# Fitting a minibinder to a bacterial ester cyclase

How can a small protein cover exposed nonpolar side chains while accommodating the charges beside them? That is the problem at this site on a bacterial ester cyclase, where a helical stretch presents methionine, leucine and proline near glutamates and an arginine. All structures and outcomes here are computed predictions, untested by experiment.

Target sequence: MTEMETQNLGVARQFVEQFLGQGNVSIAEEILDENIQVTTGLKPDAPIDGSEEYQQIFSSFFDAFPPVSQLMIEDIFAANDRVVVRFRSEQRHAKDFFGVAATNRTIVFIETHVMRLQSGKIVENVVSATNLEFEMLMAPVLTPLILQ

Starting binder: MSRYSLFGFSEEDMARLARAAREARDNGFSDEYFDKLVEVVVELLRKYPSDGLTPFQRRIKRGLLNLVDEGDMDFFKFIVKNMAKKYLEELER

Folding the sequences together gives this model.
Amino acid sequence: MTEMETQNLGVARQFVEQFLGQGNVSIAEEILDENIQVTTGLKPDAPIDGSEEYQQIFSSFFDAFPPVSQLMIEDIFAANDRVVVRFRSEQRHAKDFFGVAATNRTIVFIETHVMRLQSGKIVENVVSATNLEFEMLMAPVLTPLILQ
Amino acid sequence: MSRYSLFGFSEEDMARLARAAREARDNGFSDEYFDKLVEVVVELLRKYPSDGLTPFQRRIKRGLLNLVDEGDMDFFKFIVKNMAKKYLEELER
Repeated sequence: MTEMETQNLGVARQFVEQFLGQGNVSIAEEILDENIQVTTGLKPDAPIDGSEEYQQIFSSFFDAFPPVSQLMIEDIFAANDRVVVRFRSEQRHAKDFFGVAATNRTIVFIETHVMRLQSGKIVENVVSATNLEFEMLMAPVLTPLILQ
Repeated sequence: MSRYSLFGFSEEDMARLARAAREARDNGFSDEYFDKLVEVVVELLRKYPSDGLTPFQRRIKRGLLNLVDEGDMDFFKFIVKNMAKKYLEELER
């Protein structure tokens, strides 16, 4: 494993454990490129453009869906300028989110993040997930995608 | 095809669904009218094949039917109510 790949693993692990797992968005200054592009189900209409927007969107999500246990990394590996992480997180729907009232259900999130890094910072994050209960919960927001 | 279609439902069944949804809303989603809407939704989700649905539509339909099959009716009804409200908003726009 190259020195770059070792560094990138460390950055990606910080991102997953602290930013995603603890809602610590302040670490963004160290690990996220200012102009990061994020493709995520949290904003299905277009990629999130920039670290500031990502911090705002993720903080809102984390506030509404606080974890009930520590996020568990299932797989992590680097290849060239990419890091792939697969994790499991159990989070409670504790507050209104985009007009969907709190259900108090514990939702299991199983996600794969494919990250591209440059100069020790994440410049792109593509999230792939089939978080079925979350998708059903958010179906009212996603109704235009269900209508034909 | 009707102006809007959910999960490939026919024009006739969409009209039936819309009537049940309006009746439920107009009566404040009281148990009497909401339960009738829920029955229609379950019937229609089971009646139609998933062929021709997008991957997202297929996942949602499967998930909804699984809730019914497992008896998680509180969550199912929560989803149905919120989808009915949004659906009626789209129809009346």

The binder has 93 residues, and every residue numbered 100 or above belongs to the target. Each variant mutates the baseline, the best binder so far, and is compared with it.

## Helix 3 and its neighbors

Binder L67, in helix 3, rests against target M136. What does L67F do? The variant scores far below the baseline, and its position on the target becomes uncertain. Phenylalanine preserves the nonpolar character, so its larger, rigid ring may be the difficulty.

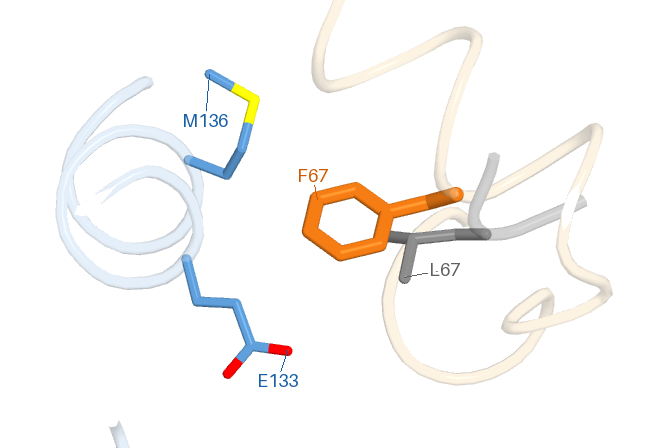
L67F beside target E133 and M136, with the old side chain gray, the new one orange and target residues blue. Here and below, any dashes link polar atoms that lie close in one sampled model; the text follows the consensus of the predictions, so the two can differ.

Binder F56 touches target E135 and I146, while N82 in helix 4 meets P140. How does F56E + N82H fare? It falls far below the baseline, with no reliable binding arrangement. A glutamate near E135 could bring repulsion while sacrificing nonpolar contact, but the histidine may also contribute.

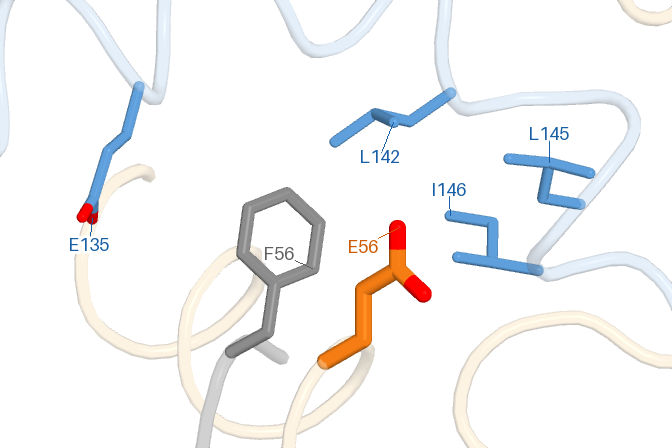
F56E with target E135, L142, L145 and I146.

The binder's loop residue R3 only grazes target Q148. Does R3K matter? It scores level with the baseline and is not kept. The lysine brushes L147 instead, and exchanging positive side chains at such a marginal contact seems to change little.

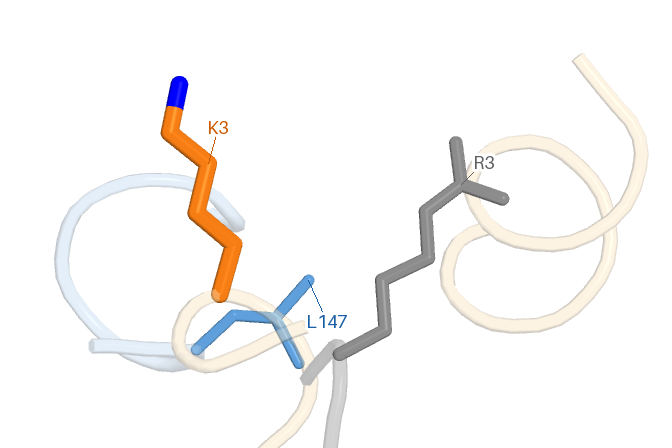
R3K near target L147, with the old binder overlaid on the new pose.

Binder R59, in helix 3, forms a salt bridge with target E135. What follows from R59Q? The score drops far below the baseline, and no dependable pose emerges. Glutamine can form hydrogen bonds but is shorter and neutral, which suggests that arginine's charge or reach matters here.

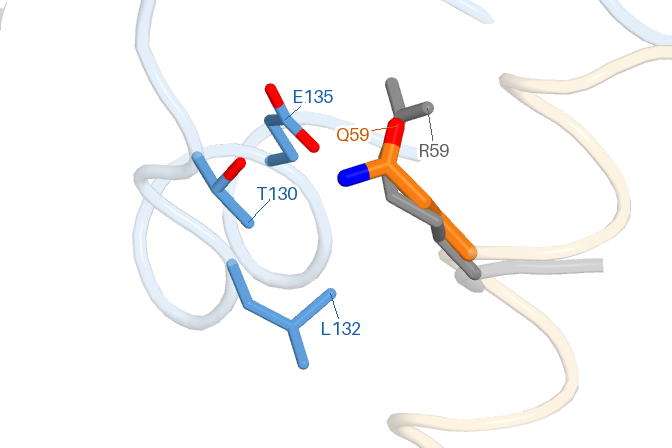
R59Q with target T130, L132 and E135.

Back at the leucine against target M136, what is the effect of L67E? This variant roughly ties the baseline, which stays unchanged. The glutamate lies close to the like-charged E133, at no evident net cost. Position 67 apparently need not be nonpolar, and may accept a flexible chain more readily than a ring.

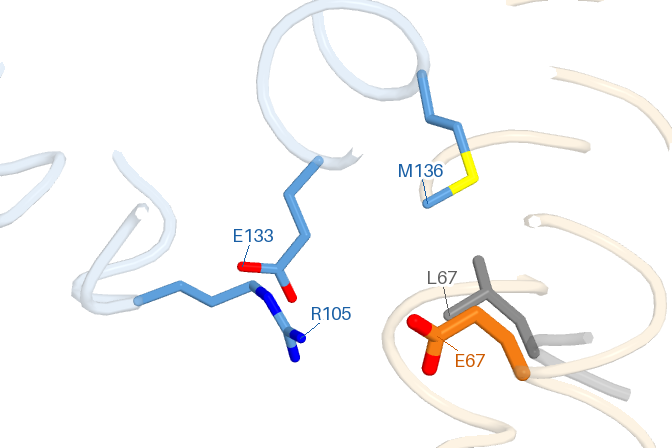
L67E among target R105, E133 and M136.

## Helix 4 at the target's proline

Binder T54 is a loop residue without steady target contact, and M83 in helix 4 touches target P140. Where does T54S + M83F land? It scores above the baseline and replaces it. F83 contacts A139 and I146 as well as P140, while S54 still has no steady partner. Broader nonpolar coverage is the likely reason, although the mutations are not tested separately.

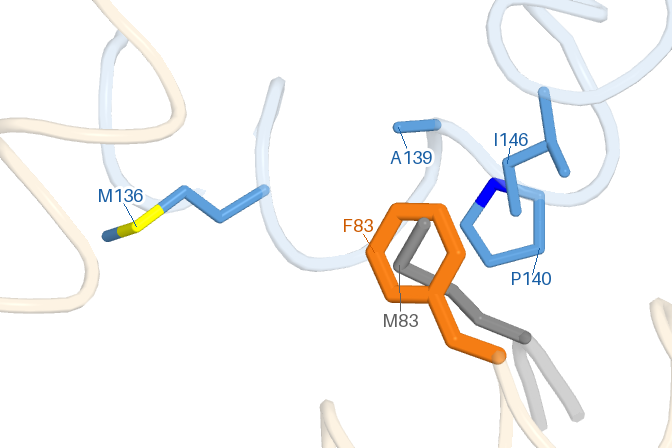
M83F with target M136, A139, P140 and I146.

Binder Y48, in a loop, makes no lasting target contact, whereas K86 lies against target P140. What comes of Y48S + K86E? The pair scores above the baseline, and both mutations carry forward. E86 still touches P140 and S48 remains without a partner. Elsewhere, binder R3 gains contact with P144, and Q57 with L147. A small repositioning may be responsible, but the contacts do not show which mutation helps.

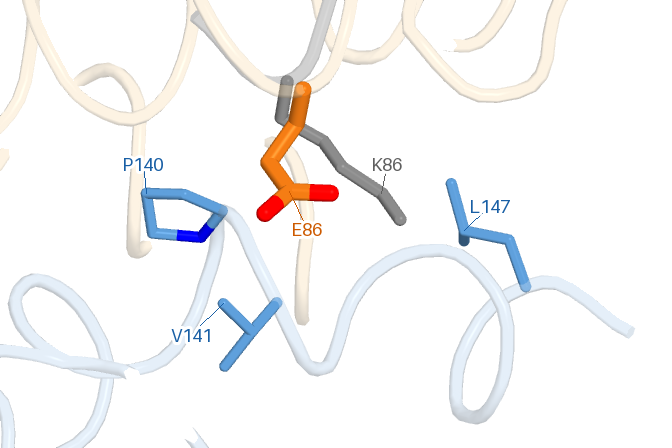
K86E with target P140, V141 and L147.

## Around the target's methionine and leucine

Binder Y4 hydrogen-bonds to the backbone of target P140 and touches P144, while I60 sits against E135 and M136. What happens with Y4L + I60Y? The result is far below the baseline, with no trustworthy placement. Leucine cannot supply the tyrosine's side-chain hydrogen bond, and a ring at 60 may crowd M136. Either could account for the decline.

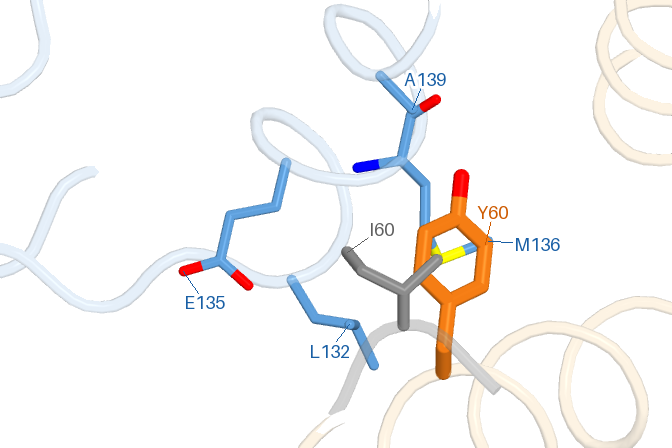
I60Y with target L132, E135, M136 and A139.

Binder L64 and L67 both contact target M136. How does L64Y + L67F compare? It scores far below the baseline and leaves the pose unresolved. Two rings may overfill this space, but L67F alone already has a similar effect, so the tyrosine's role is unknown.

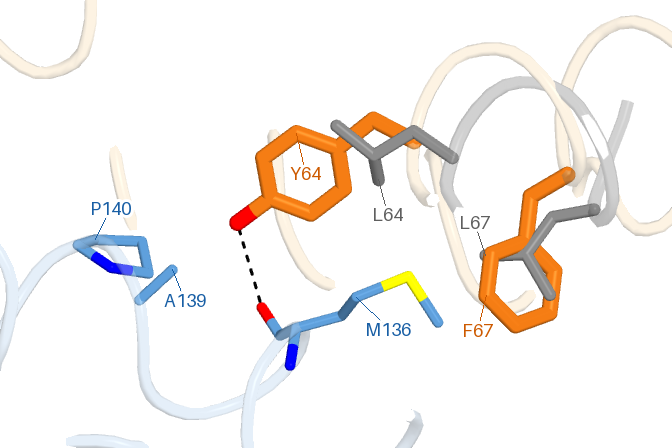
L64Y + L67F with target M136, A139 and P140.

In helix 4, binder F75 lies against target R105, E133 and L137, and E86 touches P140. What does F75D + E86W yield? Its score is far below the baseline's, and the complex is poorly defined. Aspartate would remove nonpolar cover from L137 and put negative charge near E133, though the bulky tryptophan could also interfere.

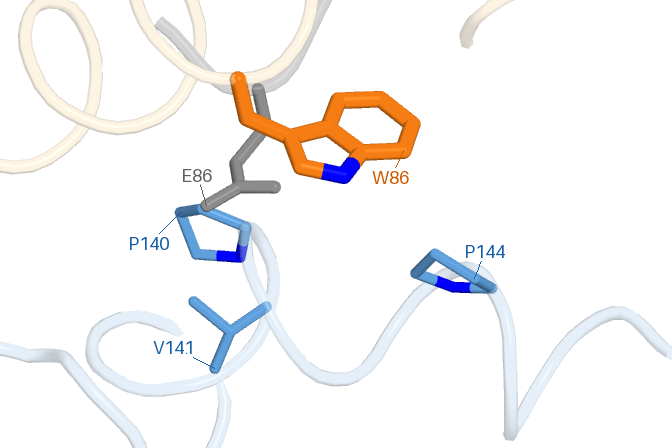
E86W near target P140, V141 and P144, with the variant overlaid on the earlier design's pose.

Binder I79 meets target M136 from helix 4. How is I79E received? It lands far below the baseline, without a credible pose. Burying a carboxylate against methionine probably costs favorable interactions with water while providing no charged partner in return.

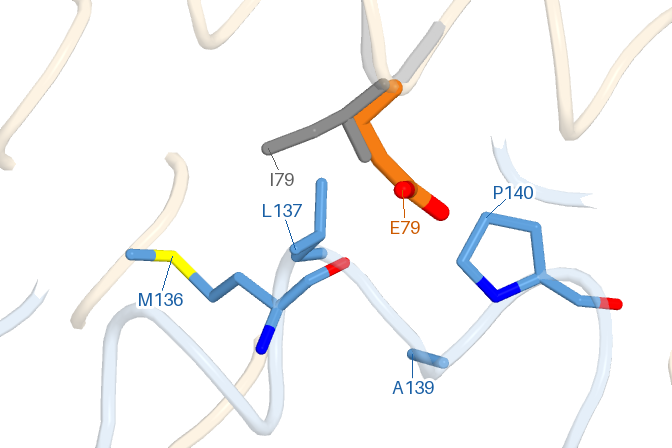
I79E near target M136, L137, A139 and P140, with the variant overlaid on the earlier design's pose.

Binder R3 now touches target P144, and L64 remains against M136. What about R3L + L64M? This variant scores far below the baseline. L3 contacts A139, P140 and T143, and M64 still meets M136, but binder N82 loses its contact with P140. The loop may be disturbing helix 4 at the proline, though the contacts do not settle the cause. Touching more target residues at one position does not ensure a better design.

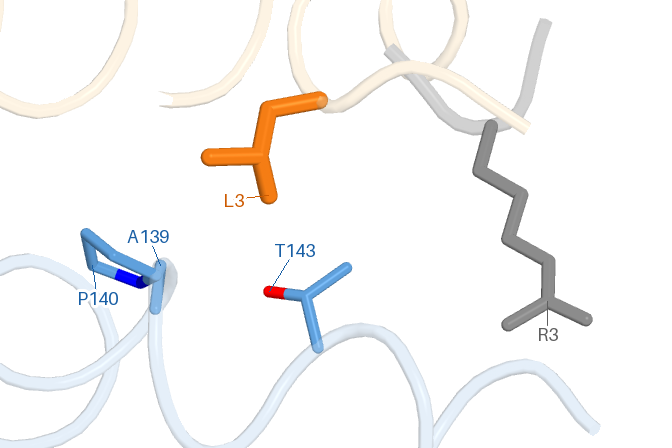
R3L with target A139, P140 and T143, with the old binder overlaid on the new pose.

Binder L64 contacts target M136, and F75 spans R105, E133 and L137. What results from L64V + F75A? The score sinks far below the baseline, and the binder has no clear placement. Both side chains shrink while staying nonpolar, so gaps at one or both positions are a plausible explanation.

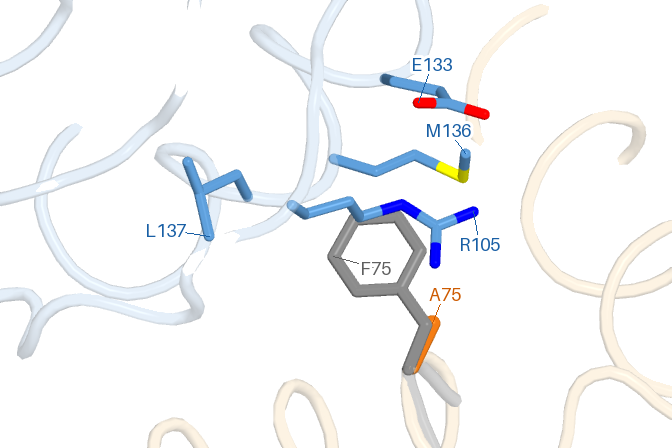
F75A near target R105, E133, M136 and L137, with the variant overlaid on the earlier design's pose.

## The charged rim and the start of helix 3

Binder R59 pairs with target E135, while F75 covers L137 beside R105 and E133. How does R59M + F75P score? It comes in far below the baseline, with an uncertain pose. Methionine is long but cannot form the salt bridge, and proline removes the aromatic ring and may distort helix 4. Their effects cannot be separated.

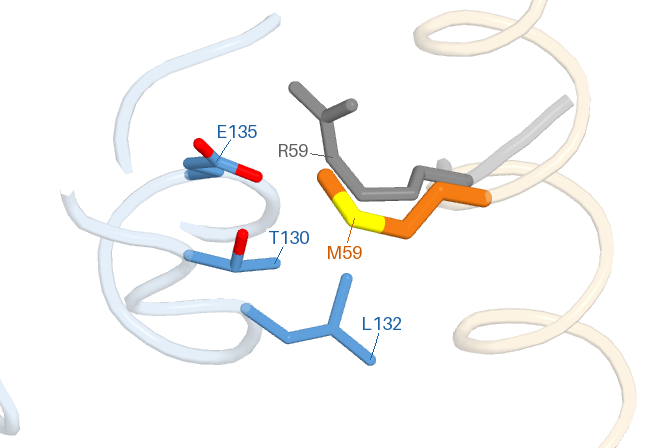
R59M near target T130, L132 and E135, with the variant overlaid on the earlier design's pose.

With the same salt bridge and aromatic contacts in place, what does R59I + F75E give? It too scores far below the baseline and yields no convincing complex. Glutamate might pair with target R105, but it would also neighbor E133 and L137. Since R59Q alone fares so poorly, losing the arginine could suffice to explain the result.

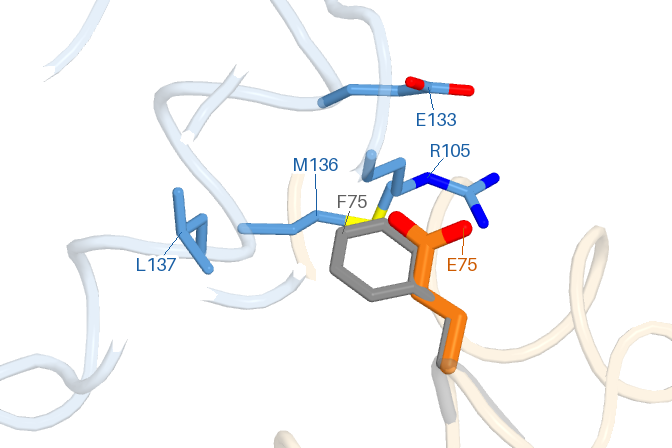
F75E near target R105, E133, M136 and L137, with the variant overlaid on the earlier design's pose.

In the current baseline, binder F56 rests on target I146. What does F56Y change? It scores above the baseline and is adopted. Y56 retains the I146 contact, also touches T143 and forms a hydrogen bond to it. The added hydroxyl likely supplies a polar interaction while the ring continues to cover nonpolar surface.

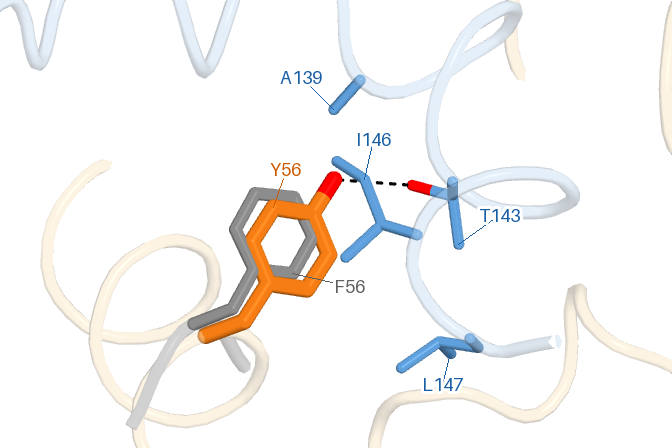
F56Y with target A139, T143, I146 and L147.

## What the target asks of a binder

The best design carries Y48S + T54S + F56Y + M83F + K86E. It scores far above the starting binder, and its interface is predicted with confidence.

Final binder: MSRYSLFGFSEEDMARLARAAREARDNGFSDEYFDKLVEVVVELLRKSPSDGLSPYQRRIKRGLLNLVDEGDMDFFKFIVKNFAKEYLEELER

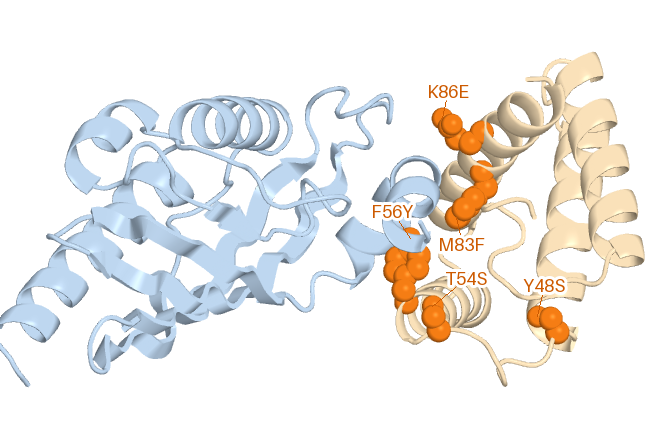
The final complex, with the target pale blue, the binder pale orange and side chains that differ from the start as orange spheres.

The predictions favor medium-sized aliphatic residues around target M136, supplied by binder I60, L64 and I79. Nearby position 67 accepts leucine or glutamate. Aromatic residues cover the flanks: F75 and F78 at target L137, and F83 at A139 and P140, where binder N82 and E86 also make contact. F78 is never varied, and F75 changes only alongside other mutations, so their individual importance is inferred.

Among polar interactions, the predictions favor arginine at 59 opposite target E135 and tyrosine at 56 beside T143. The final model also includes binder Y4 hydrogen-bonding to the P140 backbone and an untested salt bridge from binder D72 to target R105.

The clearest things to avoid are phenylalanine at 67, glutamate at 79 and loss of the arginine at 59. Paired mutations also argue, less firmly, against rings at 60 or 64 and against giving up the rings at 4, 56 or 75.